Reading an antibody interface with a Nitrospira thioredoxin family protein

The target, a thioredoxin family protein from Nitrospira sp., possibly one domain of it: MRRVDFYVHSGCLSEKSILSLAVEVLKLDPTWTVTVHQLAEPDIERQGFAVLPAIVINGRTVATGVPNKEWLLRKMGEWTQLNQ

The starting antibody Fv, heavy and light variable domains: VH: QVQLQQSDAELVKPGASVKISCKASGYTFTDYEMHWAKQKPEQGLEWIGYIDPEENEIKYNEKFKGKATLTADKSSSTAYMQLNSLTSEDSAVYFCKRHSGDHWGQGTTLTVSS VL: DIQMTQSPASLSVSVGETVTITCRASENIHGFIAWYQQKQGKSPQLLVYAADFLADGVPSRFSGSGSGTQYSLKINSLQSEDFGSYYCQHELNFPWTFGGGTRLEIK

Predicted complex (target, then binder):
């Protein structure tokens, strides 16, 4: 599967950084489906995230916080190679 | 090369159900989501939802919950969309799409007529 | 849900002219917008993604631009094969929603 999900608390300081990272990822590798989840407090509790922002590759959390772009692209690339 | 071959056009009566198929070839079916869209003439496109055929994870547009049911058969590399309780509002062309790489099926025309 | 308002609904132009189609999103979509071309009786095909990146094989006379809630598709020096319908779509989150479309016709 080629899906990356970005979860962020709506209105938090990291929101702009996460949105920028997500659109850059989409631009650099359009073979992936990129989705951003801007969560309010009730949704955060329902989703069960202990720490936001969170980045999920194919259902598996790979980072919390705002990671380095090149690191994230490498993680996505590792996933692609494993699923070929 | 990636191909998505959809089932033939359907003409059905109100209240019936139909199941539209989308057979994938040229790639590993379970590595990619399959998305579905509806297009009515002069009204444009609506996204219905997707299915992850590996994990059988499904996401619906709320507008289509209860109307559409998405399934997939790994052994035949085929995705399905069942539409229930058909009305004239369901008359449209339906597309399957592998969003990754922008691959579309040819469309399946559904006509609901009394 | 994010609503996409596309304009104009139709446009009659001559080959060689420059065309601009616009979409306004009801909320900031942060560049998560795609543009599709659809010929009569065919499936849509991706032209532009991430607001301003051309899909593979798309001629450079197509360009996308915009930010926030305002986005545009521009076609320079229109060719006869460019006639058809155009749709914008946001893809920030689900549900993905489309603009109402623009039918581009030869004058």
């Amino acid at each position: 599967m080629r899906r990356v999900d970005f979860y962020v608390h709506s209105g938090c300081l990291s929101e702009k950084s996460i949105l920028s990272l997500a659109v850059e990822v989409l631009k650099l590798d359009p073979t992936w489906t990129v989705t951003v989840h801007q969560l309010a407090e009730p949704d955060i509790e329902r989703q069960g995230f202990a720490v936001l922002p969170a980045i999920v590759i194919n259902g598996r959390t790979v980072a919390t916080g705002v990671p380095n772009k090149e690191w994230l692209l490498r993680k996505m690339g590792e996933w692609t190679q494993l699923n070929q | 090369q990636v191909q998505l071959q959809q089932s033939d056009a359907e003409l059905v009566k109100p209240g019936a159900s139909v199941k539209i198929s989308c057979k994938a070839s040229g790639y590993t079916f379970t590595d990619y989501e399959m998305h579905w869209a509806k297009q009515k003439p002069e009204q444009g496109l609506e996204w219905i939802g997707y299915i992850d055929p590996e994990e059988n994870e499904i996401k619906y547009n709320e507008k289509f919950k209860g109307k559409a049911t998405l399934t997939a058969d790994k052994s035949s590399s085929t995705a399905y969309m069942q539409l229930n309780s058909l009305t004239s509002e369901d008359s449209a062309v339906y597309f399957c799409k592998r969003h990754s790489g922008d691959h579309w099926g040819q469309g399946t025309t559904l006509t609901v007529s009394s | 849900d994010i609503q996409m308002t596309q304009s104009p609904a139709s446009l009659s132009v001559s080959v060689g002219e420059t065309v601009t189609i616009t979409c306004r999103a009801s909320e900031n979509i942060h560049g998560f917008i795609a543009w599709y071309q659809q010929k009569q009786g065919k499936s849509p095909q991706l032209l532009v993604y991430a607001a301003d990146f051309l899909a593979d094989g798309v001629p450079s006379r197509f360009s996308g631009s915009g930010s926030g809630t305002q986005y545009s598709l521009k076609i320079n020096s229109l060719q006869s094969e460019d006639f058809g319908s155009y749709y914008c779509q946001h893809e920030l989150n689900f549900p993905w929603t489309f603009g109402g479309g623009t039918r581009l016709e030869i004058k």

The target site spans a helix (Leu19 to Lys27), the following loop (Pro30, Thr31), a strand (Thr33 to Gln38) and the N-terminus (Met1 to Arg3). Antibody residues are always marked heavy or light and numbered sequentially along each chain. All structures and binding effects here are inferred by computation, not observed in experiments.

The first design combines heavy T30I with light L92Y. Heavy Thr30 grazes target Met1, while light Leu92 rests on target Val36 and shares a backbone hydrogen bond with it. The pair is predicted to diminish binding greatly, and no reliable pose emerges. Tyrosine may be too bulky beside the strand, though either mutation could be responsible.

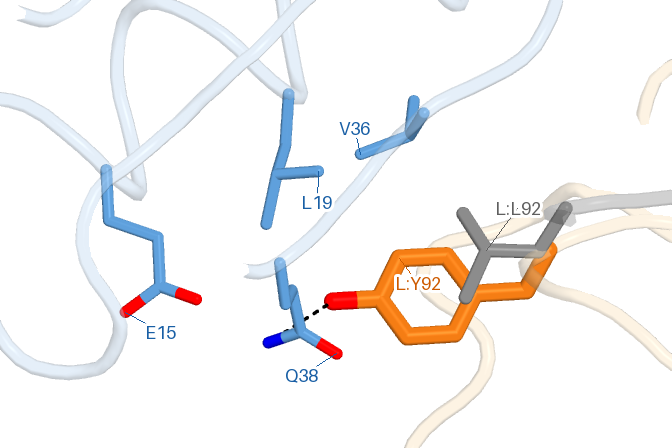
Light L92Y near target Leu19, Val36 and Gln38, with the old side chain gray, the new one orange and target residues blue. In every panel, a dashed line is a polar contact in that particular model; the text goes by what most predictions agree on, which may be fewer bonds.

Next, on the starting sequence, comes light Y49G/F94H. Light Tyr49, a framework residue, lies against target Lys27 and Pro30, and light Phe94 against target Thr35. This design is inferior by the score. Its placement is uncertain, but glycine cannot replace the surface a tyrosine ring offers, which is a plausible cost.

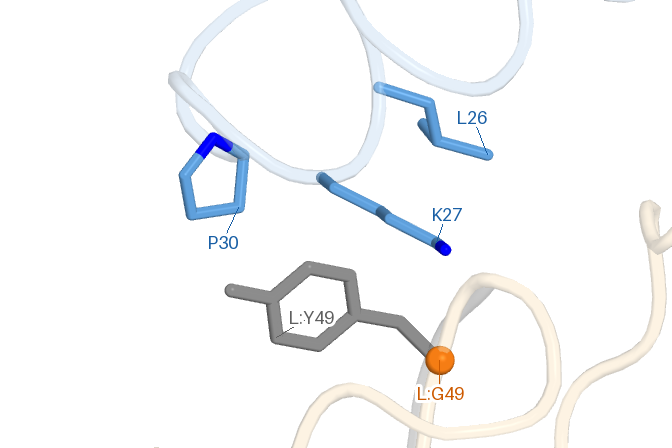
Light Y49G with target Leu26, Lys27 and Pro30.

Light F32W/F94S changes the Thr35 contact again, along with light Phe32, which nestles among target Ala22, Val23, Leu26, Val34 and Val36. Predicted binding drops sharply. The model finds no convincing arrangement; perhaps tryptophan overfills this hydrophobic patch between helix and strand.

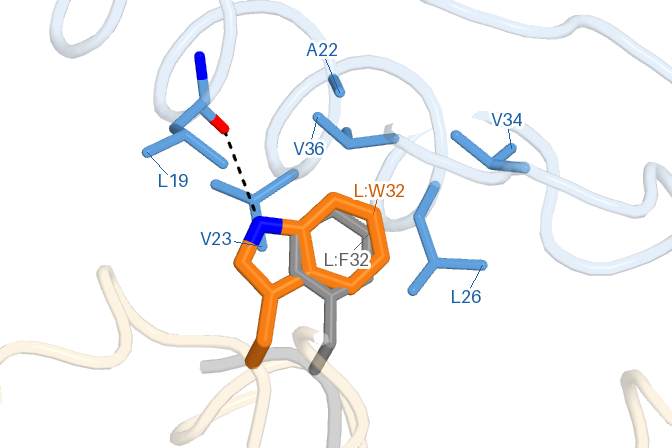
Light F32W with target Ala22, Val23, Leu26, Val34 and Val36.

Heavy D52S/G101S is paired with light F32S. Heavy Asp52 contacts target Met1, heavy Gly101 skims target Pro30, and light Phe32 covers the hydrophobic patch. The result is far inferior by the score, with no dependable pose. A small polar serine would leave the patch exposed, although the heavy mutations may contribute.

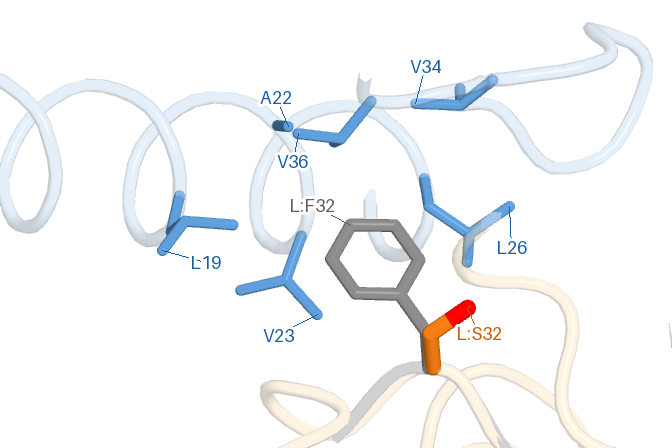
Light F32S, laid onto the earlier design's pose, with target Val23, Leu26 and Val36.

In heavy S100G with light F53K, the serine being replaced touches target Thr31 and hydrogen bonds to its backbone, and the phenylalanine leans on target Lys27. The combination is predicted to boost binding and becomes the best design so far. Heavy Gly100 brushes target residues 30 to 33, and light Lys53 hardly reaches Lys27. Heavy Gly101 gains a backbone hydrogen bond to target Pro30, while light Leu92 loses its bond to Val36. Glycine may let heavy CDR3 settle against the target loop.

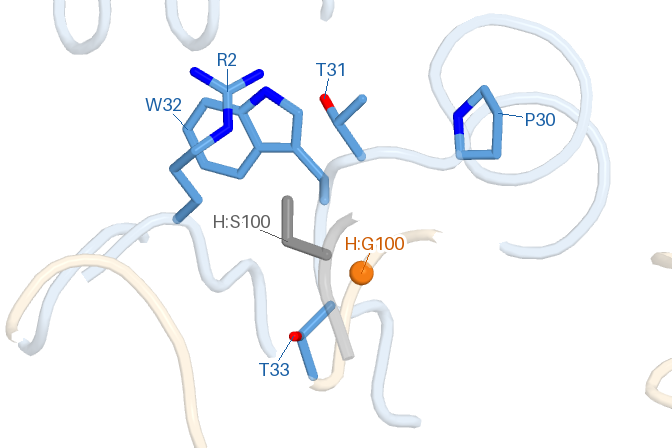
Heavy S100G with target Pro30, Thr31, Trp32 and Thr33.

Building on that, heavy G100N and light A50I enlarge the new glycine and an alanine that sits against target Leu26 and Lys27. They are predicted to diminish binding severely. No trustworthy pose is available, but crowding at either spot seems possible.

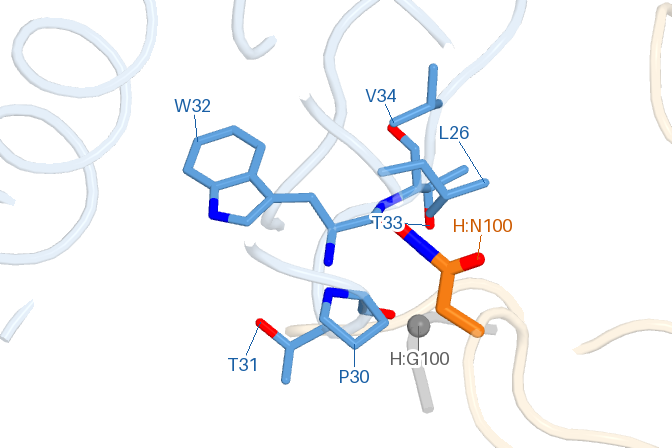
Heavy G100N with target Pro30, Thr31, Trp32 and Thr33.

Then there is light Y49R/F94M. Light Tyr49 now contacts target Leu26, Lys27 and Pro30 and hydrogen bonds to the Lys27 backbone; light Phe94 has no consistent partner. By the score, this design is inferior. The arginine bonds to the backbones of Leu26 and Lys27 and still touches Pro30, the methionine finds no steady contact, and heavy Tyr32 loses its hydrogen bond to target Arg2. The added backbone bond may not repay the ring's lost packing.

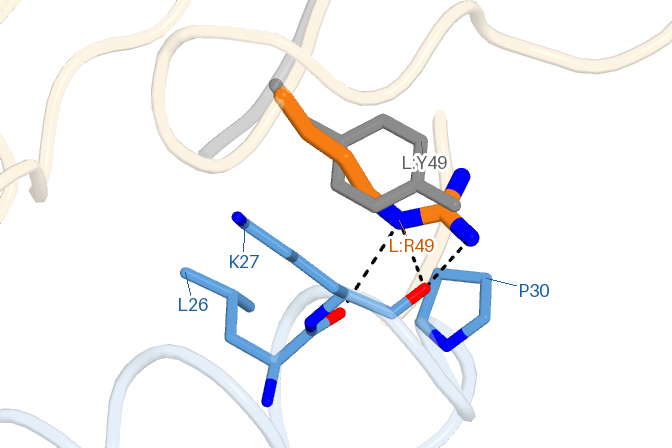
Light Y49R with target Leu26, Lys27 and Pro30.

Heavy Y32H/D52N/P53T addresses the target's N-terminus, where heavy Tyr32 packs and hydrogen bonds with Arg2, heavy Asp52 meets Met1, and heavy Pro53 just reaches it. This set is superior by the score and is carried forward. The histidine still lies on Arg2, without the hydrogen bond, and the asparagine and threonine keep much the same contacts with Met1. Nothing in these contacts clearly explains the gain.

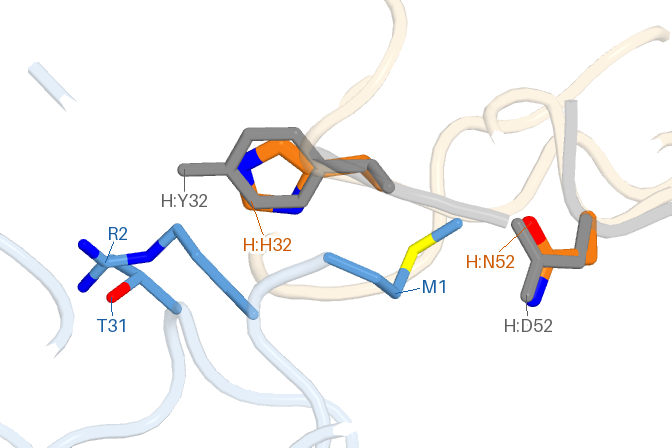
Heavy Y32H/D52N with target Met1, Arg2 and Thr31.

The next design joins heavy Y50V/G101V to light F32S. Heavy Tyr50 grazes target Arg3, heavy Gly101 holds its backbone bond to Pro30, and light Phe32 occupies the hydrophobic patch. A large loss of binding is predicted. Heavy Val50 has no steady contact, heavy Val101 loses the bond, and light Ser32 only brushes target Val23 and Leu26. Light Tyr49 also lets go of Leu26 and the Lys27 backbone. New heavy-chain hydrogen bonds to target Trp32 and Thr33 apparently cannot compensate.

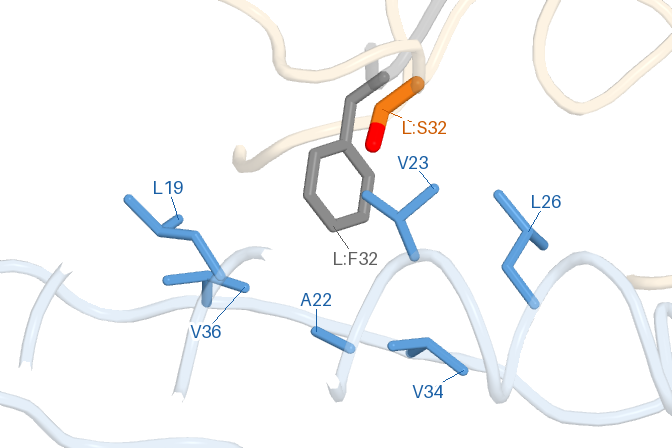
Light F32S with target Ala22, Val23, Leu26, Val34 and Val36.

Heavy G101L with light Y49H/A50F alters the glycine bonded to target Pro30 and both light residues lying against target Leu26 and Lys27. It comes out far inferior by the score, and its pose is unresolved. Large side chains replacing glycine and alanine could hold the surfaces apart.

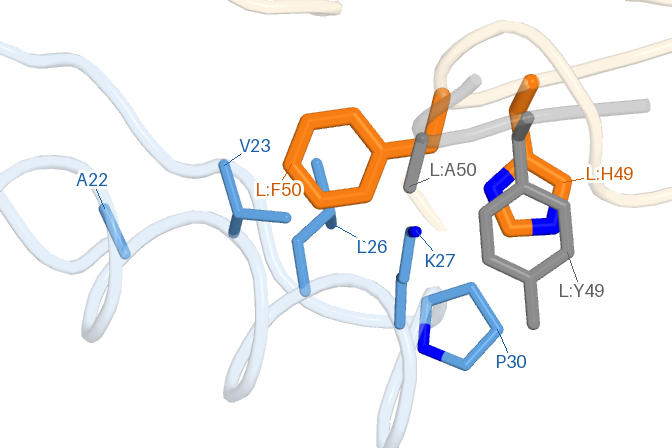
Light Y49H/A50F with target Val23, Leu26, Lys27 and Pro30.

Light E91T/F94P replaces a glutamate that skims target Leu26 and a phenylalanine with no steady contact. Together they are predicted to boost binding, giving a new best design so far. Light Thr91 and Pro94 make only faint contact with target Val34 and Thr35, respectively. Elsewhere, heavy His32 gains contact with target Thr31 and heavy Glu33 packs and hydrogen bonds with target Thr33, while the heavy Gly101 bond disappears. Removing a charge beside hydrophobic residues may help, as may stiffening light CDR3 with proline.

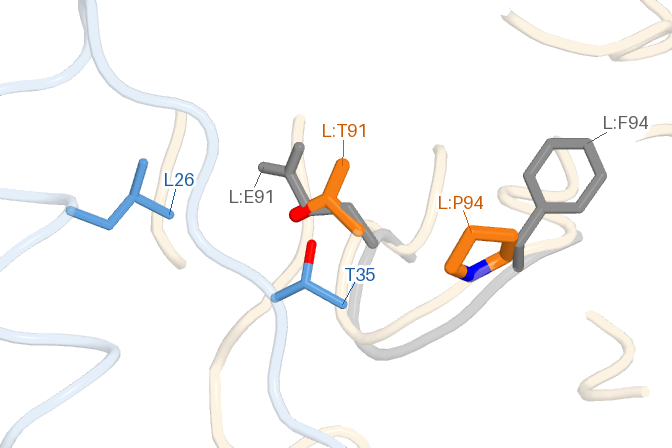
Light E91T/F94P with target Leu26 and Thr35.

With heavy N52R/T53L, the residues replaced are an asparagine resting on target Met1 and a threonine at its edge. Binding is predicted to fall steeply. The arginine forms a salt bridge with target Asp5 and a hydrogen bond with Thr35, but presses against the like charge of Arg3. The leucine has no steady contact, heavy Asp31 shifts from target Arg2 to Met1, and heavy His32 leaves Thr31. Repulsion and rearrangement may outweigh the new bonds, including a salt bridge from heavy Glu55 to Arg3.

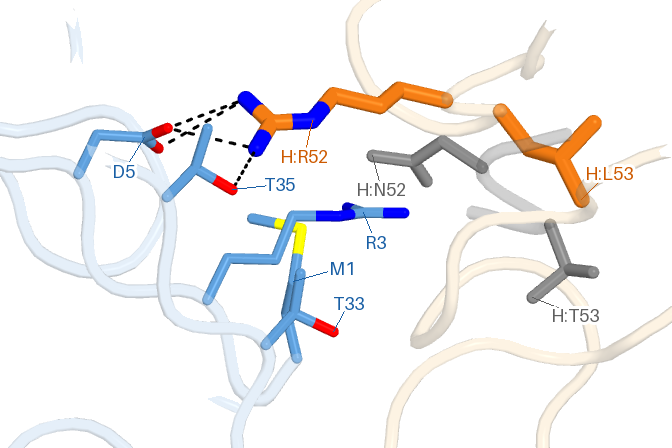
Heavy N52R/T53L with target Met1, Arg3, Asp5 and Thr35.

Another design pairs heavy D31E with light F32H. Heavy Asp31 lies against target Arg2, backbone bonded to backbone, and light Phe32 fills the hydrophobic patch. The score rates this one far inferior, and no clear pose forms. Histidine keeps a ring, but is probably too polar for those aliphatic neighbors.

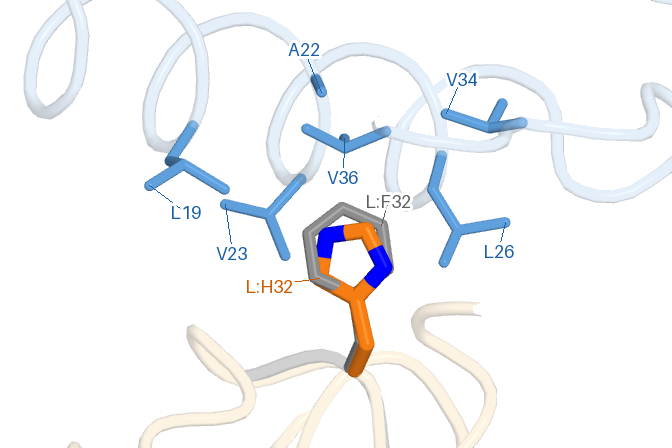
Light F32H, laid onto the earlier design's pose, with target Val23, Leu26, Val34 and Val36.

Heavy Y50E/H99A swaps a tyrosine that grazes target Arg3 and a histidine that packs and hydrogen bonds with target Thr33. It is superior by the score and becomes the best design so far. Both new side chains touch those partners only lightly. Heavy Gly101 regains its bond to target Pro30, and light Asn93 bonds to the target Val36 backbone. Some heavy-chain packing on Arg2, Thr31 and Thr33 is lost, and heavy Lys59 approaches the like-charged Arg3. Glutamate may suit that positive neighborhood, and alanine may give heavy CDR3 room.

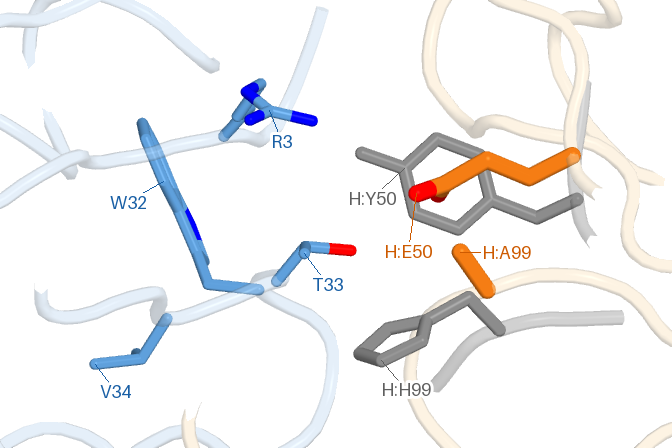
Heavy Y50E/H99A with target Arg3, Trp32, Thr33 and Val34.

Light F32G/W96G strips the ring from the hydrophobic patch and another from target Thr35. This is predicted to diminish binding. Neither glycine keeps a steady contact, and light Asn93 loses its bond to Val36, so lost packing is the likely cause.

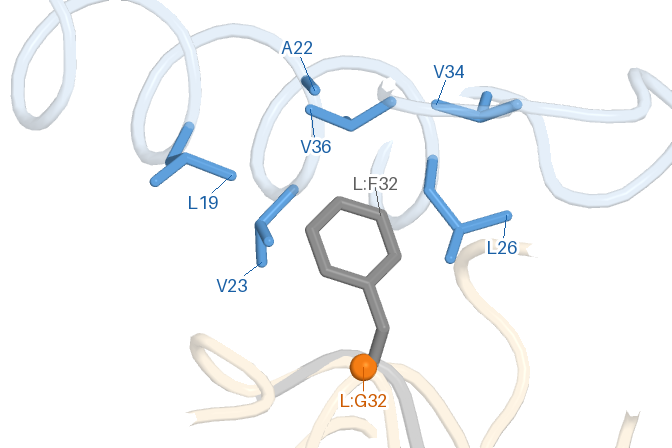
Light F32G with target Ala22, Val23, Leu26, Val34 and Val36.

The overall best therefore carries heavy Y32H/Y50E/D52N/P53T/H99A/S100G and light F53K/E91T/F94P. It is far superior to the start by the score, and its interface is confidently predicted.

Its sequence: VH: QVQLQQSDAELVKPGASVKISCKASGYTFTDHEMHWAKQKPEQGLEWIGEINTEENEIKYNEKFKGKATLTADKSSSTAYMQLNSLTSEDSAVYFCKRAGGDHWGQGTTLTVSS VL: DIQMTQSPASLSVSVGETVTITCRASENIHGFIAWYQQKQGKSPQLLVYAADKLADGVPSRFSGSGSGTQYSLKINSLQSEDFGSYYCQHTLNPPWTFGGGTRLEIK

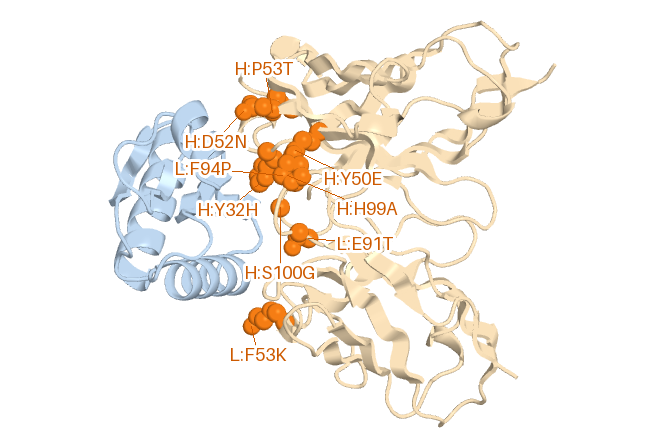
The final complex, with the target pale blue, the binder pale orange and side chains that differ from the start as orange spheres.

Since mutations always came in groups, preferences at single positions remain inferences. The predictions favor phenylalanine at light 32, covering target Ala22, Val23, Leu26, Val34 and Val36; every design replacing it fares worse. Around target Leu26, Lys27 and Pro30, they favor the ring of light Tyr49 beside a small light Ala50, with light Asp52 forming a salt bridge to Lys27. Along the strand, the best model has light Leu92 and Asn93 hydrogen bonded to the Val36 backbone and light Trp96 against Thr35.

On the heavy chain, the predictions favor a compact Ala99, Gly100 and Gly101 beside the target's Pro30 loop. Heavy Asp31 and His32 meet target Arg2, neutral heavy Asn52 meets Met1, and acidic heavy Glu33 pairs with Arg3. They argue against bulk at light 50 or heavy 100 and 101, against shrinking, enlarging or adding polarity to light 32, and against an arginine at heavy 52, next to target Arg3.